Substitutions in a minibinder against bacterial ribosome-recycling factor

Target sequence: MINITPNTYSDDFQKAIAPEMQKHIQHFQKELTAIRTGRASSSLVEDLLIECYGSKMKLKEVASIATPEARLIVIQPWDKSILGDVEKGILTSELGLTPVNNGELIRIQLPMMSTERRDELIKLLNKKLEECKAHIRNARKDFQNSVRDAEKKKAISEDFAKSLLDILQKETDKFIAEAEKNSSKKEQDIKG

Starting design, a 64-residue minibinder: SLIREFFRLIRLIAGVDPRVDRRRFERLRRQIRRVIRRIERAGMRRLARRFARVLRDVARKLLQ

The predicted pose of the binder on its target:
């Protein structure tokens, strides 16, 4: 483009078209939360009652809880003397978790999802991603047709139409990339 | 979408001859002004000014 005048409406136009694309991202994000992966979270154990110090205390009150890997919970009591108490509390909790006590901390390894189930979820994820991308591209097509029809009627200049279509494509590419980023993050969670 | 409504109306007014149907021309002009005002009230003042310039230019051509 050889136009030396700054394009002052670009941010506004992006703002005007973004909601029609953002709603498809929001729908896709909702679909992703429905895909359960069995990922490690402190919420799995943090409220567990541990018999220590002659009392019953919540695990989060007596230990730090971390999830350094997707299927690993690491529990480090503030006081090493209760490691055995914590281990026992987890074993007797009926959560089906297998704590490993190394004398400094407790590790809980969560089981991996089967290869068959993992592949099934990745296939579903990719299907939902392609549907989201198609919806975003359809929104672009609707705006593009509106701009081009006005240009054909000479209601707007060729230069203005090109400017708007360039902005529209850039915004579309941004939302496509966001969908792909969300999908990639979820795929990593599935693969563990 | 206010954007698609603006372009729908601007396309329609561009096909009106004000010497033949002045009432329709003025009606569409008012409708377009309302859409531009809605864009402005939504916080998109620079786009609203650009669209106002489009309407002015179209109307000027048609009234020549």
């Amino acid at each position: 483009m050889i136009n030396i005048t700054p394009n002052t409406y670009s941010d506004d136009f992006q703002k005007a078209i973004a909601p029609e694309m953002q709603k498809h991202i929001q729908h896709f994000q909702k679909e992703l939360t429905a895909i359960r992966t069995g990922r490690a979270s402190s919420s799995l154990v943090e409220d567990l009652l541990i018999e220590c110090y002659g009392s019953k205390m919540k695990l989060k009150e007596v230990a730090s809880i971390a999830t350094p890997e997707a299927r690993l919970i690491v529990i480090q009591p503030w006081d090493k003397s209760i490691l055995g108490d914590v281990e026992k509390g987890i074993l007797t909790s009926e959560l089906g978790l297998t704590p490993v006590n190394n004398g400094e901390l407790i590790r809980i390894q969560l089981p991996m999802m089967s290869t068959e189930r993992r592949d099934e979820l990745i296939k579903l994820l990719n299907k939902k991603l392609e549907e989201c991308k198609a919806h975003i591209r359809n929104a672009r097509k609707d705006f593009q047709n509106s701009v081009r029809d006005a240009e054909k009627k000479k209601a707007i200049s060729e230069d203005f139409a090109k400017s708007l279509l360039d902005i529209l494509q850039k915004e579309t590419d941004k939302f496509i990339a966001e969908a792909e980023k969300n999908s990639s993050k979820k795929e990593q969670d599935i693969k563990g | 979408s206010l954007i698609r409504e603006f372009f729908r109306l601007i396309r329609l007014i561009a096909g009106v001859d004000p010497r033949v149907d002045r009432r329709r021309f003025e009606r569409l002009r008012r409708q377009i002004r309302r859409v531009i005002r809605r864009i402005e009230r939504a916080g998109m003042r620079r786009l609203a000014r650009r669209f106002a310039r489009v309407l002015r230019d179209v109307a000027r051509k048609l009234l020549q």

The site on ribosome-recycling factor is mostly helical. One stretch carries Y9, D12 and F13, and another runs from D142 to F160, with A155 and I156 in a loop. The binder meets it with helix 1, helix 3 and the loop preceding helix 3. All structures and changes in binding described here are computed, not measured. Substitutions are always in the binder, and each mutant is built on and compared with the best design so far, called the working design.

Mutant 1. R45P replaces an arginine at the start of helix 3 whose backbone hydrogen-bonds to target D12. The modelled interaction gets stronger, and P45 is kept. Proline cannot donate that bond and only grazes D12, but it may steady the first helical turn, where the backbone of binder R46 and L47 meets the aspartate.

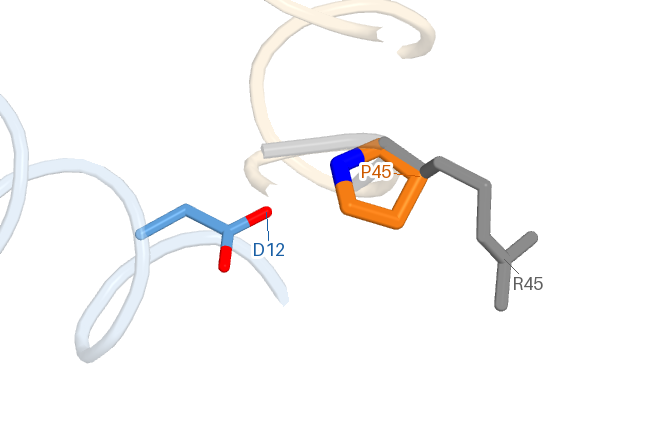
R45P beside target D12, with the old side chain gray, the new one orange and target residues blue. In every panel, a dashed line is a polar contact in that particular model; the text follows the consensus of the predictions, so the two can differ.

Mutant 2. I3T/R11M/R50Q alters residues lying against target F13, A16 and F143 (I3), D149 and K153 (R11), and Y9 and F160 (R50). The modelled interaction strengthens, and all three substitutions enter the working design. T3 retains only F13, M11 adds A150, Q50 keeps the same partners, and binder R46 now reaches target Y9. Removing charge from these packing positions may help, though no substitution is isolated.

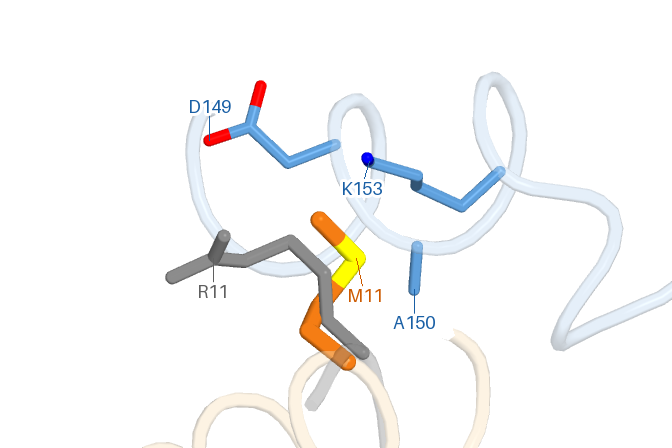
R11M with target D149, A150 and K153.

Mutant 3. I10E changes a helix 1 residue resting on target A155. The modelled interaction becomes much weaker, and no reliable pose emerges. A carboxylate is probably costly to bury against an alanine methyl group, which offers it no polar partner.

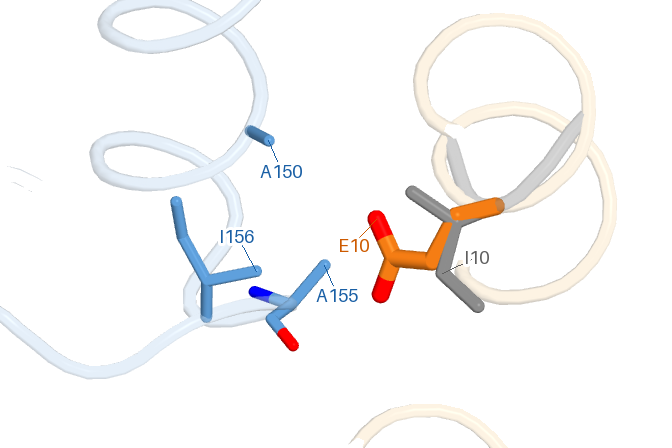
I10E overlaid on the earlier pose, near target A150, A155 and I156.

Mutant 4. F7Y/G43E changes the ring that contacts target S146, V147, A150, I156 and L164, and a loop glycine whose backbone hydrogen-bonds to target K15. The result is a far weaker modelled interaction with no dependable placement. The hydroxyl may suit this largely nonpolar patch poorly, or the loop may need glycine's flexibility.

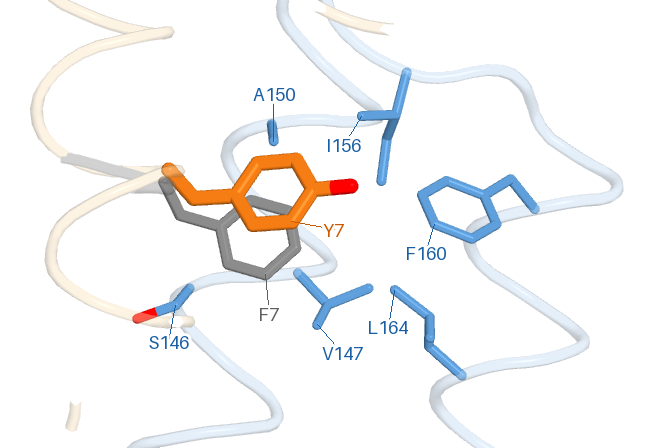
F7Y overlaid on the earlier pose, among target S146, V147, A150, I156 and L164.

Mutant 5. L47Y replaces a helix 3 leucine that nestles against target Y9, D12 and F13 and hydrogen-bonds to D12 through its backbone. The modelled interaction weakens sharply, leaving the pose uncertain. The space beside the target's rings likely fits leucine closely and cannot take a long, rigid phenol.

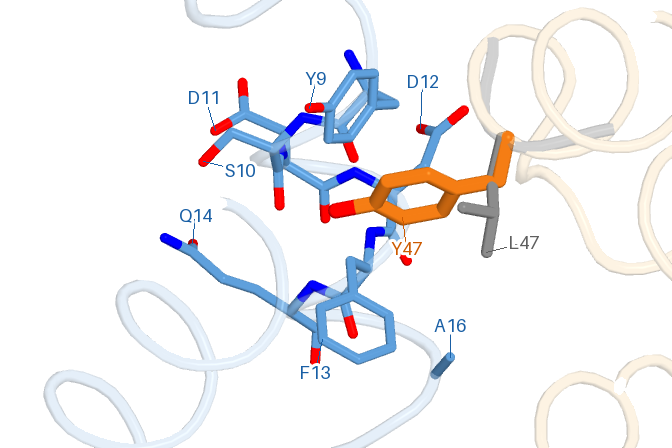
L47Y overlaid on the earlier pose, beside target Y9, D12 and F13.

Mutant 6. G43N/M44F/R46K alters the entry to helix 3. G43 hydrogen-bonds to target K15, M44 lies on D12, K15 and A16, and R46 touches T8 and Y9 while its backbone bonds to D12. The modelled interaction is much weaker, with no trustworthy pose. Any of these substitutions could disturb the turn around D12.

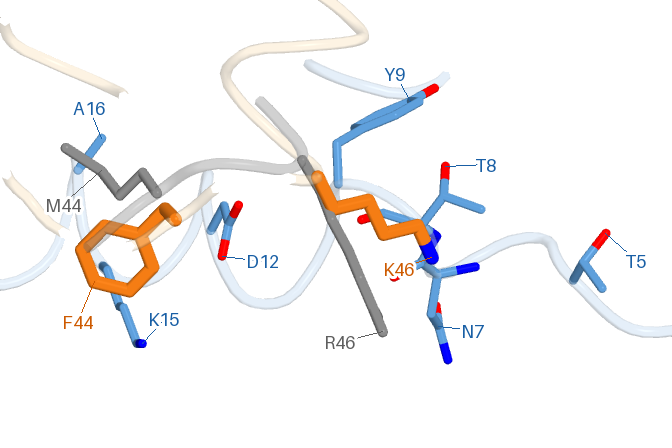
R46K and M44F overlaid on the earlier pose, with target T8, Y9, D12, K15 and A16.

Mutant 7. P45I/Q50H/F51L changes the proline grazing target D12, the glutamine against Y9 and F160, and the phenylalanine against F160. A large weakening of the modelled interaction follows, and the binder has no clear position. Losing proline's rigidity or the ring-to-ring contact with F160 could each contribute.

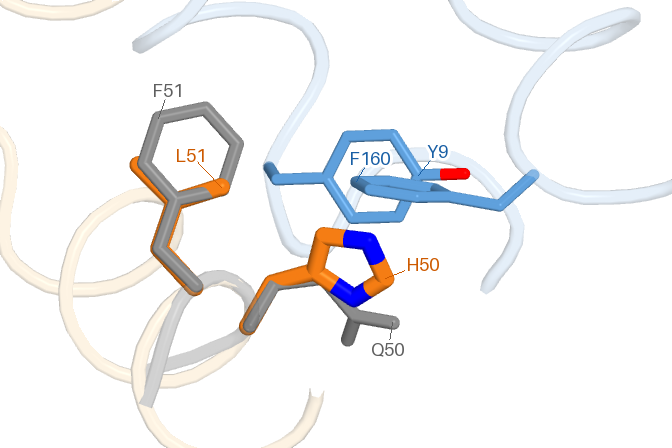
Q50H and F51L overlaid on the earlier pose, near target Y9 and F160.

Mutant 8. F7H/R46F replaces the ring on the target's V147 patch and the arginine beside target T8, Y9 and D12. The modelled interaction gets far weaker, without a settled pose. As in mutant 4, a more polar ring occupies position 7, but losing the arginine near an aspartate is equally plausible as a cause.

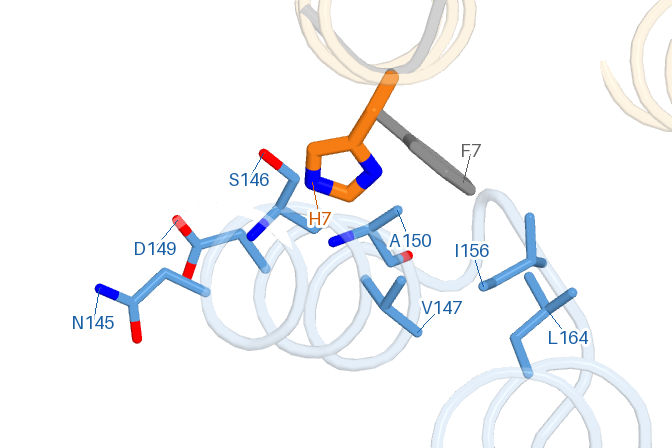
F7H overlaid on the earlier pose, with target S146, V147, A150, I156 and L164.

Mutant 9. R46K/L47I/Q50R alters helix 3 residues that together cover target T8, Y9, D12, F13 and F160. The modelled interaction is greatly weakened, and the binder adopts a different pose. K46 has no stable partner, I47 meets target Y53, and R50 forms a salt bridge with target D79 and a hydrogen bond with S81. These contacts apparently do not compensate for the original fit.

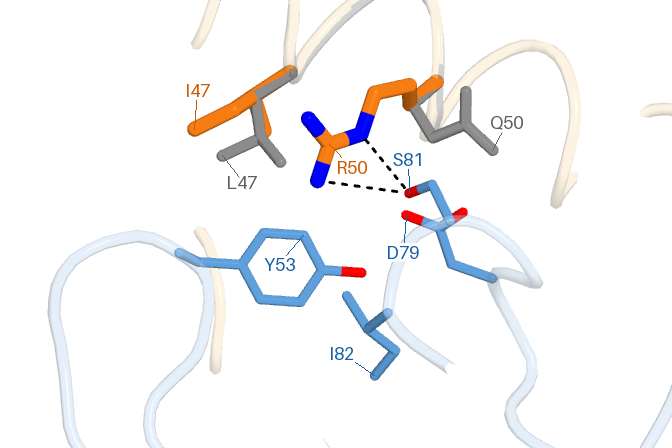
Q50R and L47I with target Y53, D79 and S81, the old binder overlaid on the new pose.

Mutant 10. R4H/F7L changes an arginine that lies on target F143 and forms a salt bridge with D142, along with the ring spanning S146, V147, A150, I156 and L164. The modelled interaction gets stronger, and both substitutions carry forward. H4 keeps only F143, and L7 only S146 and V147. Binder T3 gains target F143 and A14 gains A155, while V54 loses I156. The smaller side chains may let helix 1 seat better, though their individual effects are unresolved.

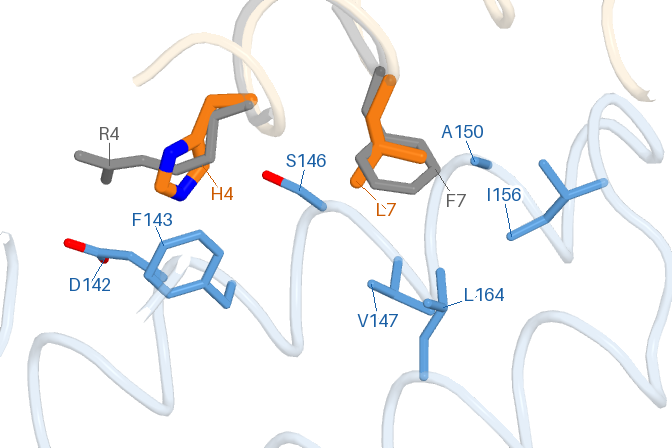
F7L and R4H with target D142, F143, S146, V147 and A150.

Mutant 11. L47P changes the leucine against target Y9, D12 and F13, whose backbone bonds to D12. The modelled interaction becomes far weaker, and no pose is convincing. Proline lacks both the backbone NH and leucine's reach, which probably undoes the hydrogen bond and the close fit together.

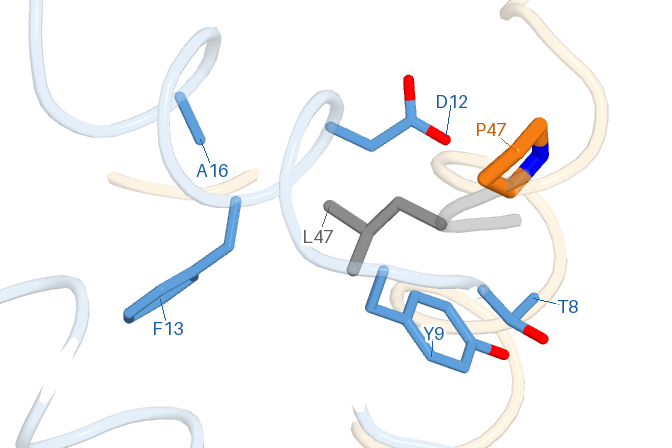
L47P beside target Y9, D12 and F13.

Mutant 12. L7M/M44Y/F51M replaces residues touching target S146 and V147 (L7), D12, K15 and A16 (M44), and F160 (F51). The modelled interaction weakens greatly, with placement uncertain. All remain fairly hydrophobic, so shape may be the problem, but the responsible position is unknown.

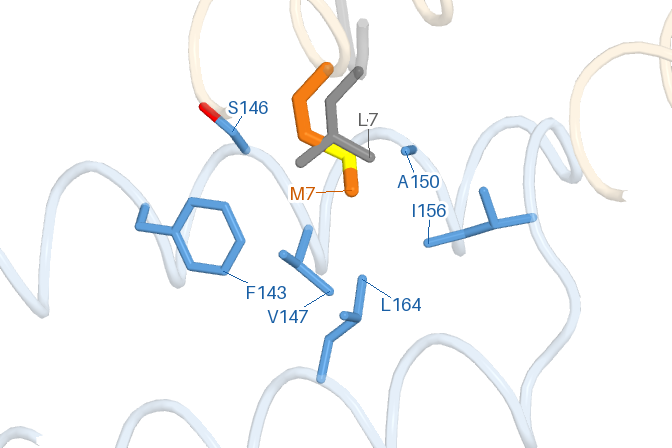
L7M with target F143, S146, V147 and A150.

Mutant 13. H4Y/P45E alters the histidine on target F143 and the proline at the edge of D12. The modelled interaction is much weaker. Yet Y4 contacts target D142, F143 and S146 and hydrogen-bonds to the F143 backbone, while E45 restores a backbone bond to D12. These contacts do not explain the loss, although glutamate may repel D12 and gives up proline's rigidity.

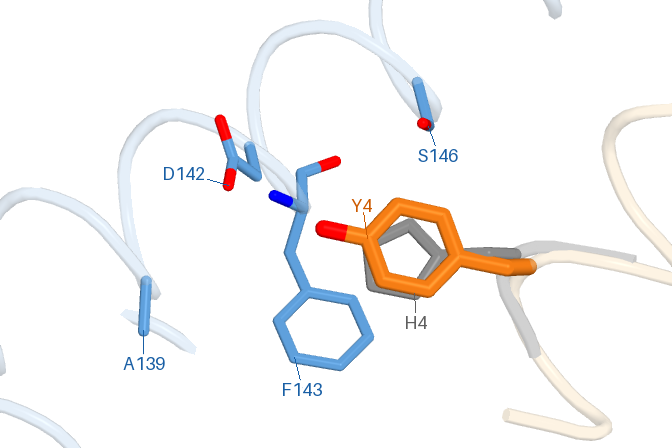
H4Y with target D142, F143 and S146.

Mutant 14. H4L/V58M changes the residues resting on target F143 and A155, respectively. The modelled interaction is essentially unchanged, and the working design stands. L4 and M58 keep the same partners, suggesting that both positions have some latitude.

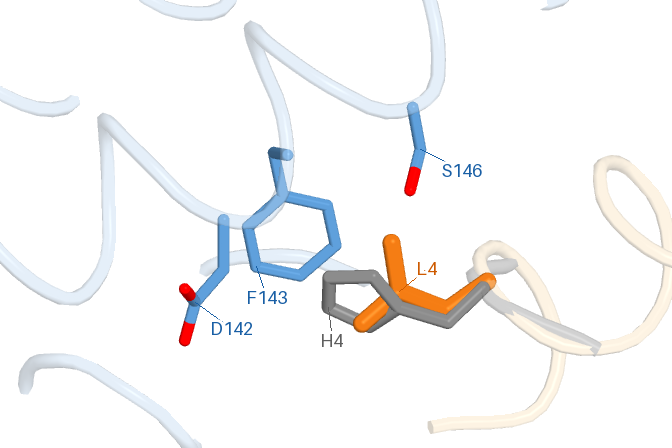
H4L with target D142, F143 and S146.

Mutant 15. G43Y/L47H/V54Y replaces the glycine now skimming target D12 and K15, the leucine against Y9, D12 and F13, and the valine on F160. The modelled interaction gets much weaker, with no credible pose. Given mutants 5 and 11, losing L47 may suffice, though either tyrosine could also crowd the interface.

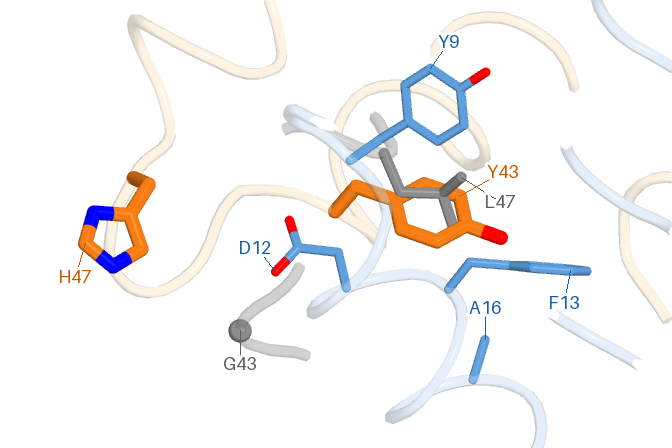
L47H and G43Y overlaid on the earlier pose, with target Y9, D12, F13 and A16.

Mutant 16. T3I returns the starting residue to a position now touching target F143. The modelled interaction holds about level, so T3 stays. I3 reaches target F13 and A16 as well as F143, but this extra nonpolar contact appears dispensable.

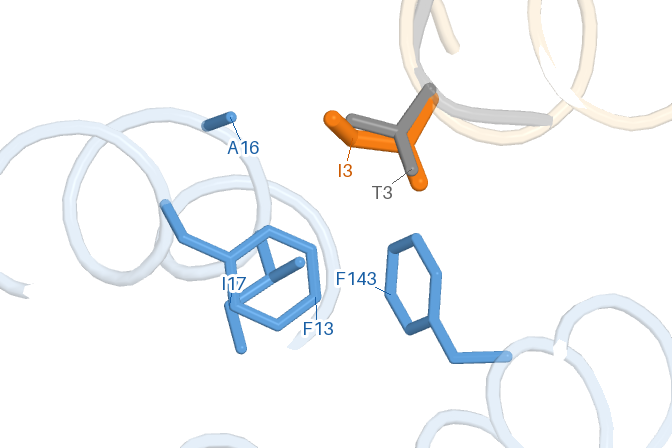
T3I with target F13, A16 and F143.

Mutant 17. S1T/G43Y/P45V alters residues that lightly brush target E20 and F143 (S1), D12 and K15 (G43), and D12 (P45). The modelled interaction is far weaker, and the pose changes. T1 and V45 have no lasting contacts, while Y43 lies on target I4, T8 and Y9 and hydrogen-bonds to the T8 backbone. The glycine and proline may matter more for shaping the turn than for touching the target.

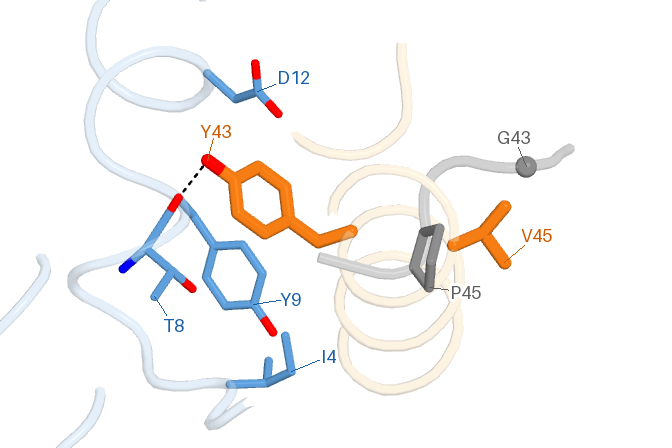
G43Y and P45V with target I4, T8, Y9 and D12, the old binder overlaid on the new pose.

Mutant 18. T3I/M11R restores starting residues where T3 touches target F143 and M11 touches D149, A150 and K153. Little changes in the modelled interaction, and neither substitution is kept. I3 again adds F13 and A16, R11 keeps methionine's partners, and binder R46 trades packing on target Y9 for D12. This points indirectly to R50Q as the useful part of mutant 2, although the background has since changed.

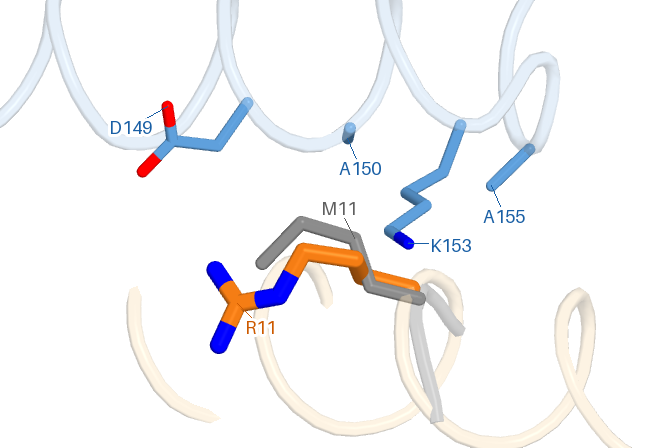
M11R with target D149, A150 and K153.

The best design overall is mutant 10, which carries I3T/R4H/F7L/R11M/R45P/R50Q. Its predicted interface is confident, and its modelled interaction is much stronger than that of the starting design.

Final sequence: SLTHEFLRLIMLIAGVDPRVDRRRFERLRRQIRRVIRRIERAGMPRLARQFARVLRDVARKLLQ

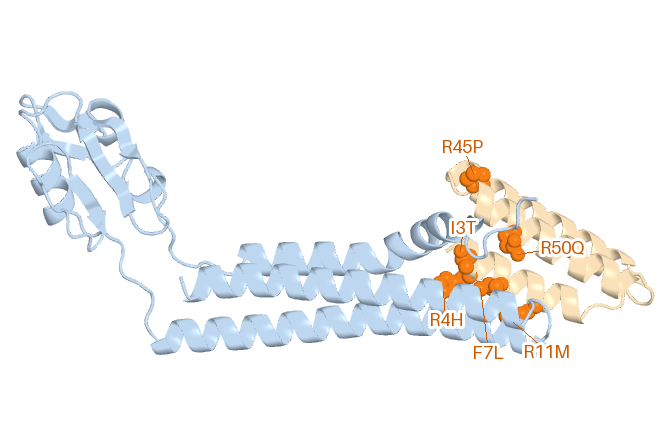
The final complex, with the target pale blue, the binder pale orange and side chains that differ from the start as orange spheres.

The predictions favor a binder that presents the start of helix 3 to target D12. Proline suits binder position 45, and leucine suits 47, packing on target Y9 and F13 while its backbone bonds to D12. R46 supplies a backbone bond and a salt bridge to D12. G43, M44, R46 and F51, the last against target F160, appear worth keeping, although they were changed only in combinations. Neutral Q50 beside target Y9 and F160 is favored on indirect evidence.

Along helix 1, the predictions favor nonpolar side chains of moderate size, with L7 on target S146 and V147 and I10 on A155. Binder positions 3, 4, 11 and 58 tolerate some variation. The clearest things to avoid are glutamate at position 10 and tyrosine or proline at 47. Polar rings at 7 and aromatic residues at 43 or 44 are also suspect, and added contacts alone do not ensure stronger predicted binding.